The target is an Hpt domain-containing protein from Bdellovibrionota.

Target sequence: MQVPVELKIKYLSRRIQDIEKLKVSLDQGDYTLAVKLGHQVKGNAVTFDVPQIAFIGLEIEKAAKKQDKERVKILVEKMESAIANAQSSIHA

Starting binder sequence: SPLAEKLMKEILTITIDHPDMSPQEFFKLAKKKVKKMKKVDPDAAEEVMKQVAHLTKERAAFAAEQSPKAKKESAKVVKEVEKFKKEIAAR

Predicted starting complex, target first:
């Protein structure tokens, strides 16, 4: 599905904000935001033409449900990098 | 279609800004917009309804994981979505 560029930009920006909140919650031992973000991104990232982010979301959801803090941290960094790459591709 | 694109923009903005909106609330808003579009452009309405159904089912699947009550409510919304999709496709 074709999505207007301004909406893709907005989507990616909002997901960065989600990641910032998620990092704080992980340091507090709370996996609720990681499960939530992972599930949401798994379901909607393809809509915004960033399917690589959807896959990472699936992995975050799985790791967060197991409360695997170190794996969630690694996957969150991976998602953050994927978002940054997608943002750069829009502005190229 | 320019009309389908405009309506999809409205629907996608809800998804971006309100990812936690219940499947029932999301569908109620989207249904109203799709009904108005059908009166003007039935093909555009059908095109958009396919995405509305997809997005509503995604929300319903997440909600269904929260409780047995939410699972029952999500099943009802999915049935409503499929019924409405058929109504929109009808000529």
């Amino acid at each position: 599905m074709q999505v207007p560029v301004e909406l893709k930009i907005k989507y990616l920006s909002r997901r960065i904000q989600d990641i910032e909140k998620l990092k704080v919650s992980l340091d507090q031992g709370d996996y609720t935001l990681a499960v939530k973000l992972g599930h949401q991104v798994k379901g909607n990232a393809v809509t915004f033409d960033v399917p690589q982010i959807a896959f990472i979301g699936l992995e975050i959801e799985k790791a967060a449900k197991k409360q695997d803090k170190e794996r969630v941290k690694i996957l969150v960094e991976k998602m953050e990098s994927a978002i940054a790459n997608a943002q750069s591709s829009i502005h190229a | 279609s320019p009309l389908a694109e405009k309506l999809m923009k409205e629907i996608l903005t809800i998804t971006i800004d309100h990812p936690d909106m219940s499947p029932q609330e999301f569908f109620k808003l989207a249904k109203k917009k799709v009904k108005k579009m059908k009166k003007v452009d039935p093909d555009a309405a059908e095109e958009v309804m396919k995405q509305v159904a997809h997005l509503t089912k995604e929300r319903a699947a997440f909600a269904a994981e929260q409780s047995p009550k939410a699972k029952k409510e999500s099943a009802k919304v999915v049935k409503e979505v499929e019924k409405f999709k058929k109504e929109i496709a009808a000529r």

All structures and binding effects described here are computed estimates, which experiments would have to confirm.

## Round 1: R59D

The binder edit R59D ranked worse than the starting design. R59, in the binder's third helix, had no consistent contact with the target, yet with aspartate there the complex could not be modelled confidently. No lost contact explained the result, and the starting sequence remained the working design.

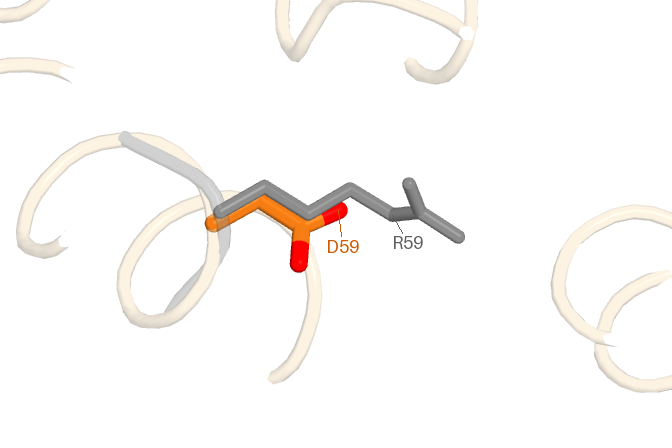
R59D is laid onto the earlier pose, with the old side chain gray and the new one orange; target residues are blue in these close-ups, but none is near enough to appear here. Each close-up shows one of several predicted models, with close polar atoms joined by dashes; the text follows the consensus of the predictions, so the two can differ.

## Round 2: T15D

T15D, in the first helix, left the ranking essentially unchanged. Threonine and aspartate both only grazed target N44 and F48. Binder L12 and I16 gained contacts with target T47 and R14, while loop residues P19 and D20 lost contacts with target Q40 and K36. These changes may have offset one another, and the edit was not kept.

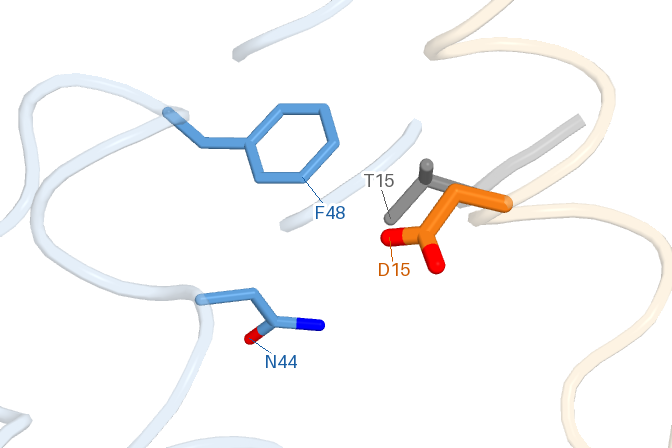
T15D is shown with target N44 and F48.

## Round 3: F62L

F62L was predicted to stabilize the complex. In the third helix, F62 had rested against target K36 and H39. Leucine lay against H39 and G43 instead, and its backbone formed a hydrogen bond with H39. Binder E65 and Q66 also came into contact with H39, suggesting that the smaller side chain let this stretch of helix settle around the histidine. The variant became the working design.

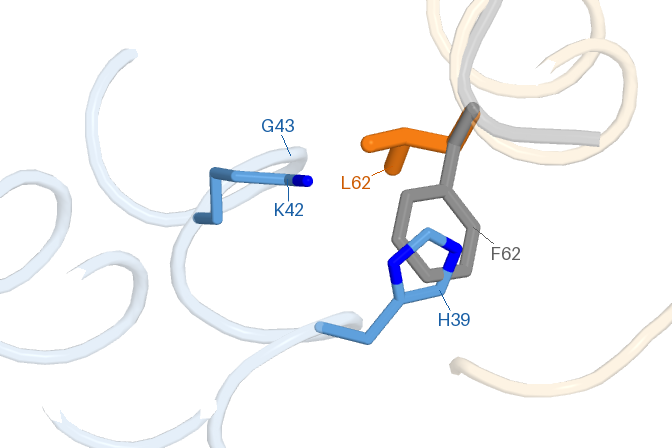
F62L is shown with target H39, K42 and G43, the old binder laid onto the new pose.

## Round 4: E65K

With E65K, the design ranked far worse. Binder E65 had lain against target H39 and formed a salt bridge with target K42, although it also sat near the like charge of target E61. Lysine might have relieved that repulsion, but it replaced the partner of K42 with another positive charge, and no reliable pose emerged. The salt bridge seemed the more important influence, so glutamate stayed.

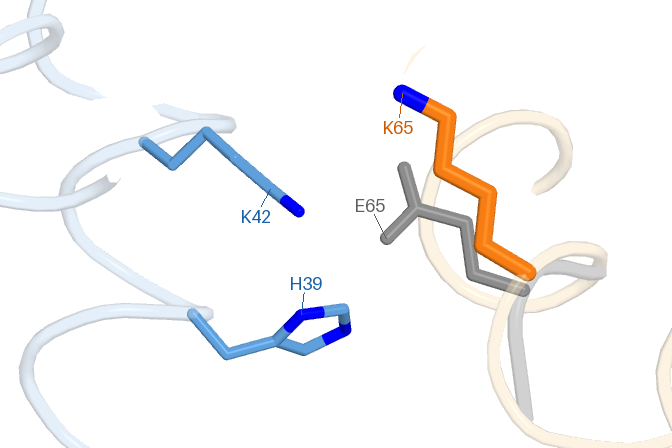
E65K is laid onto the earlier pose beside target H39 and K42.

## Round 5: Q51T, L55I and Q66R

Together, the third-helix edits Q51T, L55I and Q66R were predicted to destabilize the complex. T51 preserved the contact with target M1, and I55 met target T47 more fully than leucine had. R66, however, lost the hydrogen bond from glutamine to target H39, and binder T15 and I16 lost contacts with target N44 and R15. The losses may have outweighed the closer packing, but no single edit could be blamed. None was retained.

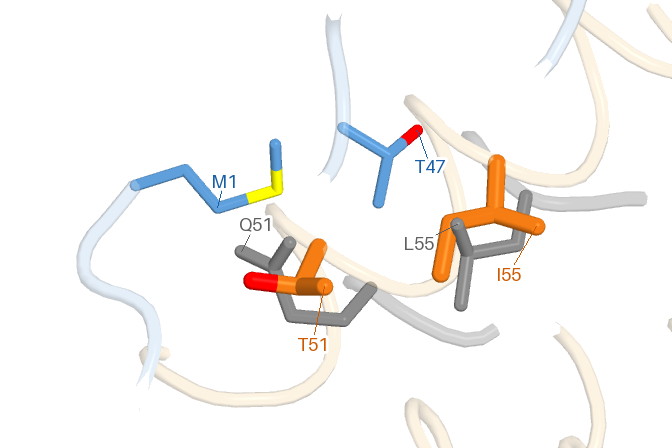
L55I and Q51T are shown with target M1 and T47.

## Round 6: I16F

I16F ranked far below the working design. From the first helix, I16 had nestled among target L7, K10, Y11, R14 and F48, with a backbone hydrogen bond to R15. Such a site offers nonpolar surface from both hydrophobic residues and the long stems of charged ones. Phenylalanine, although also nonpolar, left the binder without a dependable placement. Its large, flat ring probably did not fit, and the edit was dropped.

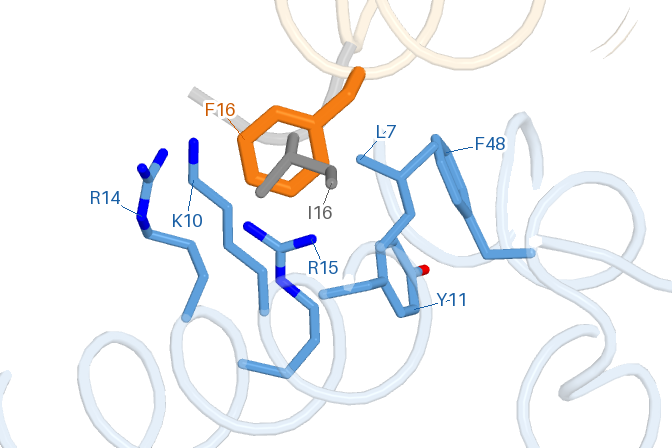
I16F is shown with target L7, K10, Y11, R14, R15 and F48.

## Round 7: E65L

E65L was predicted to destabilize the complex severely. Leucine kept neither the glutamate's salt bridge with target K42 nor its contact with H39. Hydrogen bonds from binder I16, E58 and L62 to the target also disappeared. Since a neutral residue had now failed as well as a positive one, the negative charge itself appeared valuable, and E65 was retained.

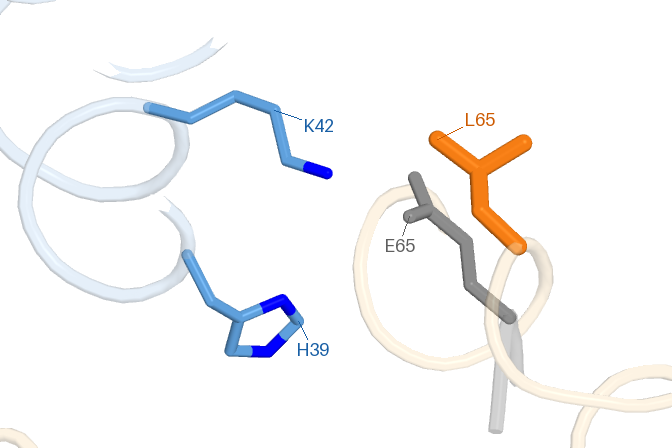
E65L is shown with target H39 and K42.

## Round 8: P19D

The loop edit P19D ranked worse. Aspartate kept the proline's contact with target Q40 and added a salt bridge to target R15, but it also approached the like charge of target D18. Binder I16 exchanged its backbone hydrogen bond to R15 for one to R14, and T15 lost contact with target N44. Repulsion, or the loss of proline's rigidity, may have cost more than the salt bridge returned. Proline stayed.

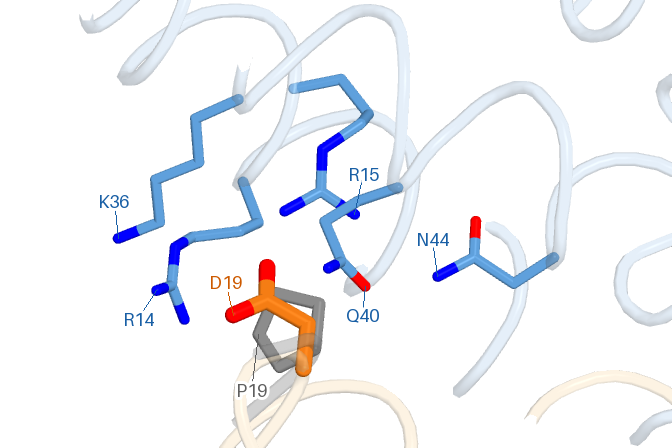
P19D is shown with target R14, R15, K36, Q40 and N44.

## Round 9: K33L, E58S and L62Y

The combination of K33L, E58S and L62Y ranked far better. Position 33, in the second helix, had no lasting target contact before or after. At position 58, a hydrogen bond from glutamate to target T47 gave way to one from the serine backbone to target H39. Y62 lay against target K36 and H39, as the original phenylalanine had.

Elsewhere, binder L12 gained contact with target F48, and binder E47 touched target M1 and hydrogen-bonded to its backbone. The salt bridges from binder D20 to target K36 and from binder E65 to target K42 were lost, with E65 now pairing with target K65. A small residue at 58 and a broad ring at 62 may have complemented each other around H39, but no edit was isolated. All three entered the working design.

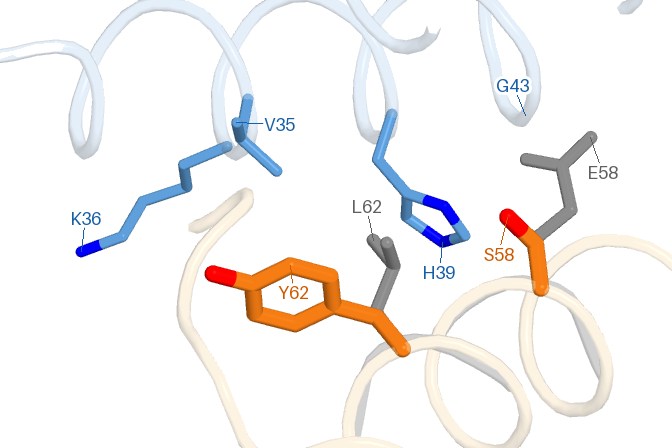
L62Y and E58S are shown with target V35, K36, H39 and G43, the old binder laid onto the new pose.

## Round 10: E65K

Made in the new working design, E65K was predicted to be strongly destabilizing. The binder's glutamate had been bridging to target K65, still close to target E61, and lysine again gave no trustworthy model of the complex. An acid seemed necessary here whichever target lysine was its partner. The edit was discarded.

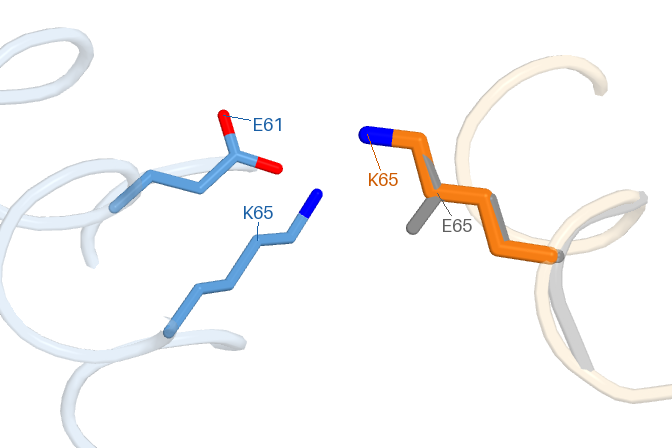
E65K is laid onto the earlier pose beside target E61 and K65.

## Round 11: E65Y

E65Y ranked far worse. Tyrosine can form hydrogen bonds but cannot replace the salt bridge to target K65, and the binder's position became uncertain. Positive, aliphatic and aromatic replacements had all fared badly, which supported a need for the carboxylate. The working design was unchanged.

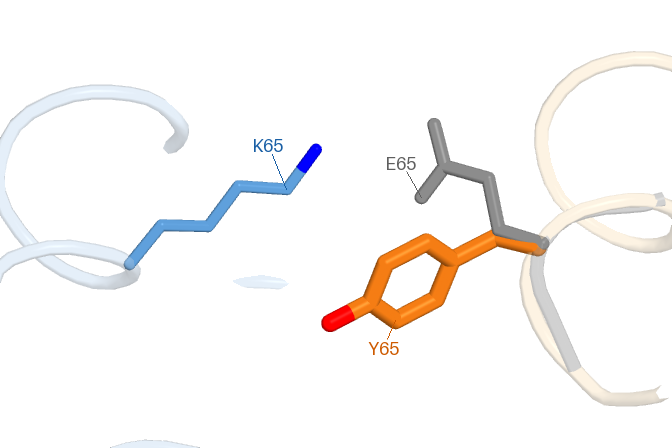
E65Y is laid onto the earlier pose beside target K65.

## Round 12: L12A

A large destabilization was predicted for L12A. L12, in the first helix, had covered a hydrophobic patch formed by target V3, L7 and F48. Alanine still touched V3 and F48 but no longer reached L7, and the binder shifted. Despite new contacts elsewhere, binder K9 lost its salt bridge to target E6, and I16 lost contact with target Y11. Leucine's bulk probably held the helix in register, and it was kept.

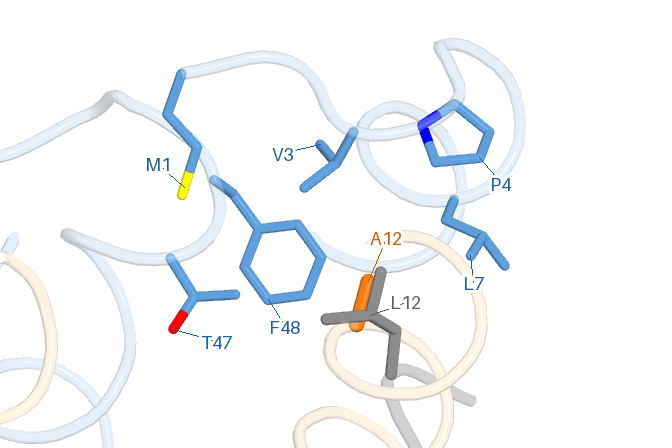
L12A is shown with target M1, V3, P4, L7, T47 and F48.

## Round 13: D20Q

D20Q ranked about level with the working design. In the loop, D20 had hydrogen-bonded to target Q40, whereas glutamine only brushed that residue. The bond evidently contributed little, perhaps because water could satisfy these polar groups equally well. The edit was not adopted.

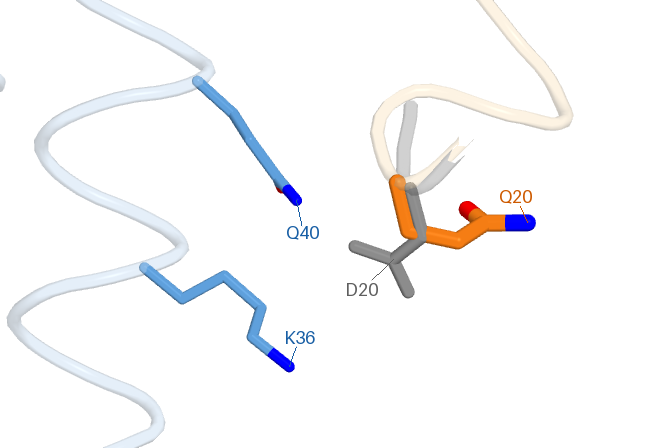
D20Q is shown with target K36 and Q40.

## Round 14: I16D

I16D was predicted to destabilize the complex greatly. The isoleucine's packing against target L7, K10, Y11, R14 and F48 vanished, and the binder adopted a different pose. There, aspartate formed salt bridges with target R14 and R15 and a backbone hydrogen bond with Q40. These apparently could not make up for the lost hydrophobic fit, so I16 remained.

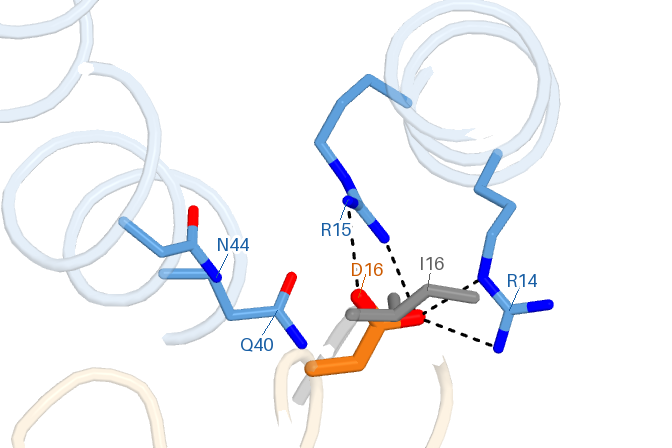
I16D is shown with target R14, R15, Q40 and N44, the old binder laid onto the new pose.

## Round 15: I16M, P19S and A61N

The variant carrying I16M, P19S and A61N ranked far worse. I16 had occupied its nonpolar site, P19 had leaned on target Q40, and A61 had just reached target H39. After the edits, no convincing pose was found. Flexible methionine may have fitted less well than branched isoleucine, and serine may have loosened the loop, but the effects could not be separated. All three were dropped.

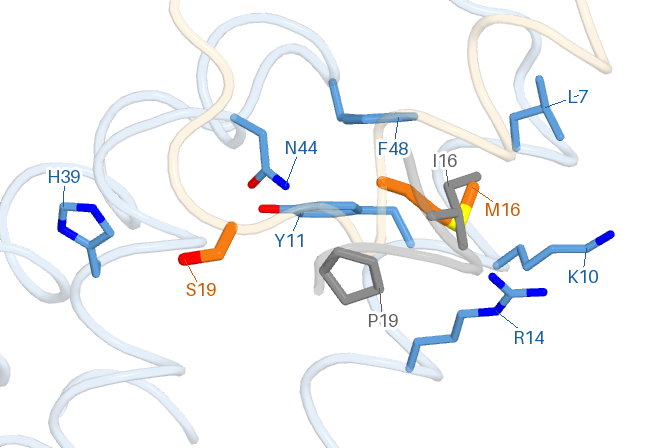
I16M and P19S are shown with target L7, K10, Y11, R14, H39, N44 and F48.

## Round 16: D20T, H54V and S58H

D20T, H54V and S58H were jointly predicted to be highly destabilizing. T20 lost the hydrogen bond to target Q40, and V54 lost the histidine's hydrogen bond to the backbone of target G43. H58 engaged the target more extensively than serine, touching H39, K42 and G43 and hydrogen-bonding to H39 and G43. More contacts thus did not ensure a better design. The larger side chain may have crowded the site, although its effect was not isolated, and the set was rejected.

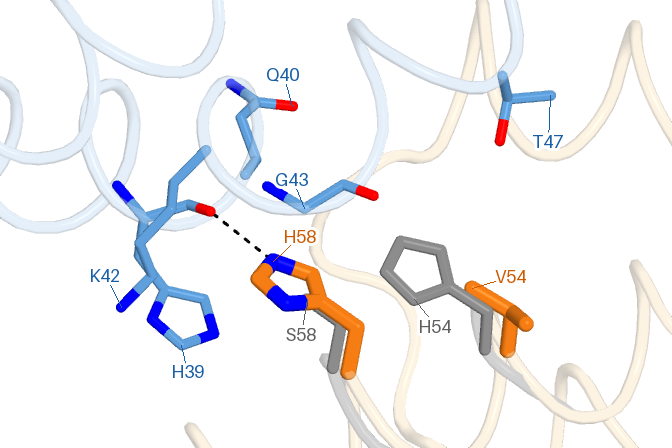
S58H and H54V are shown with target H39, Q40, K42, G43 and T47.

## Round 17: M8Y

M8Y ranked better. In the first helix, methionine had touched target M1 and P4, while tyrosine lay against M1 and V3. Binder E5 and A44 also gained contact with M1, and D20 recovered its salt bridge to target K36, although T15, P19 and Q51 lost contacts. The ring probably gave the target's nonpolar N-terminus a broader surface to rest on. The edit joined the working design.

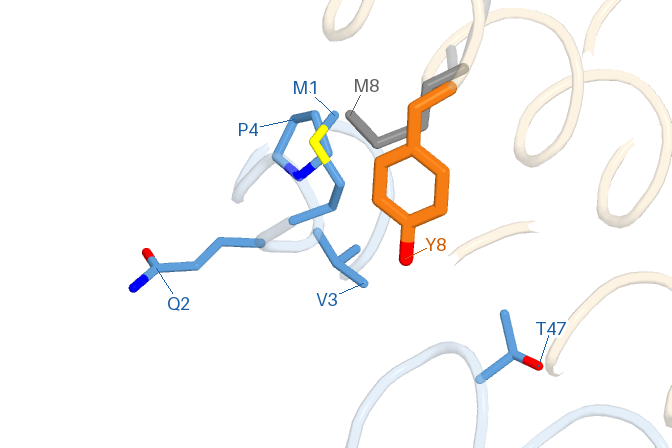
M8Y is shown with target M1, Q2, V3, P4 and T47.

## Round 18: D17Q

After D17Q, the design ranked far worse. D17, in the first helix, had formed salt bridges with target K10 and R14, and neutral glutamine held neither. The binder shifted, gaining contacts around I16 and P19 but losing some at E5, Y8 and K9. The charge pairing probably anchored the whole helix, so aspartate was retained.

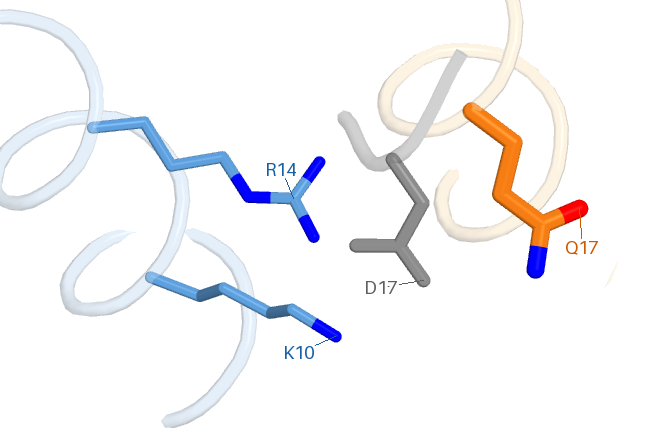
D17Q is shown with target K10 and R14.

## Round 19: H54L

H54L was predicted to leave the stability of the complex about the same. Leucine lost the histidine's hydrogen bond to the backbone of target G43 and made no regular contact of its own, while binder Y8 lost contact with target V3. The hydrogen bond therefore seemed dispensable, making its loss an unlikely sole cause of the outcome in round 16. The edit was not kept.

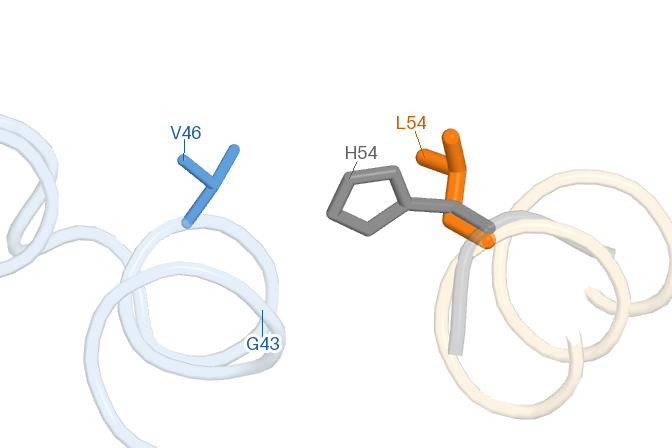
H54L is shown with target G43 and V46.

## The final design

The best design came from round 17 and differed from the start by M8Y, K33L, E58S and F62Y. It ranked far better than the starting binder, and its interface was predicted with confidence.

Final binder sequence: SPLAEKLYKEILTITIDHPDMSPQEFFKLAKKLVKKMKKVDPDAAEEVMKQVAHLTKSRAAYAAEQSPKAKKESAKVVKEVEKFKKEIAAR

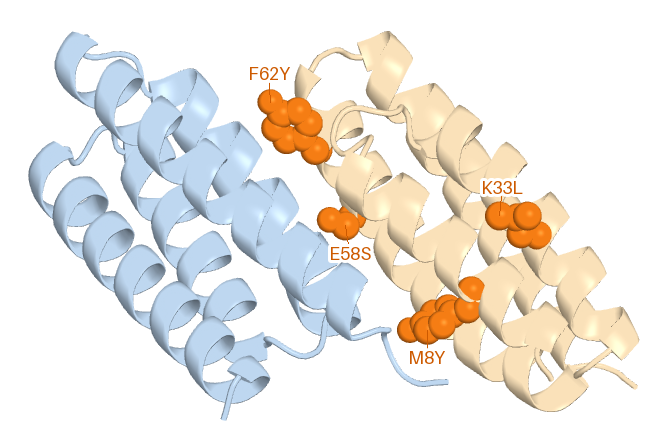
The final complex is shown with the target pale blue, the binder pale orange and the side chains that differ from the start as orange spheres.

## What the target wants from a binder

The predictions favored a nonpolar face on the binder's first helix: tyrosine at 8 against target M1 and V3, leucine at 12 over target V3, L7 and F48, and isoleucine at 16 among target L7, K10, Y11 and F48. They also favored two acidic anchors, binder D17 facing target K10 and R14, and binder E65 facing target K42 or K65. Near target H39, the best arrangement combined serine at 58 with tyrosine at 62, although these were introduced together with K33L.

Binder positions 15, 20 and 54 each tolerated a single substitution without gain. The predictions argued against shrinking L12, placing a ring or an acid at 16, removing the charge of D17 or E65, and putting aspartate at 19 or 59. New salt bridges and hydrogen bonds brought no predicted benefit when they came at the expense of the hydrophobic fit.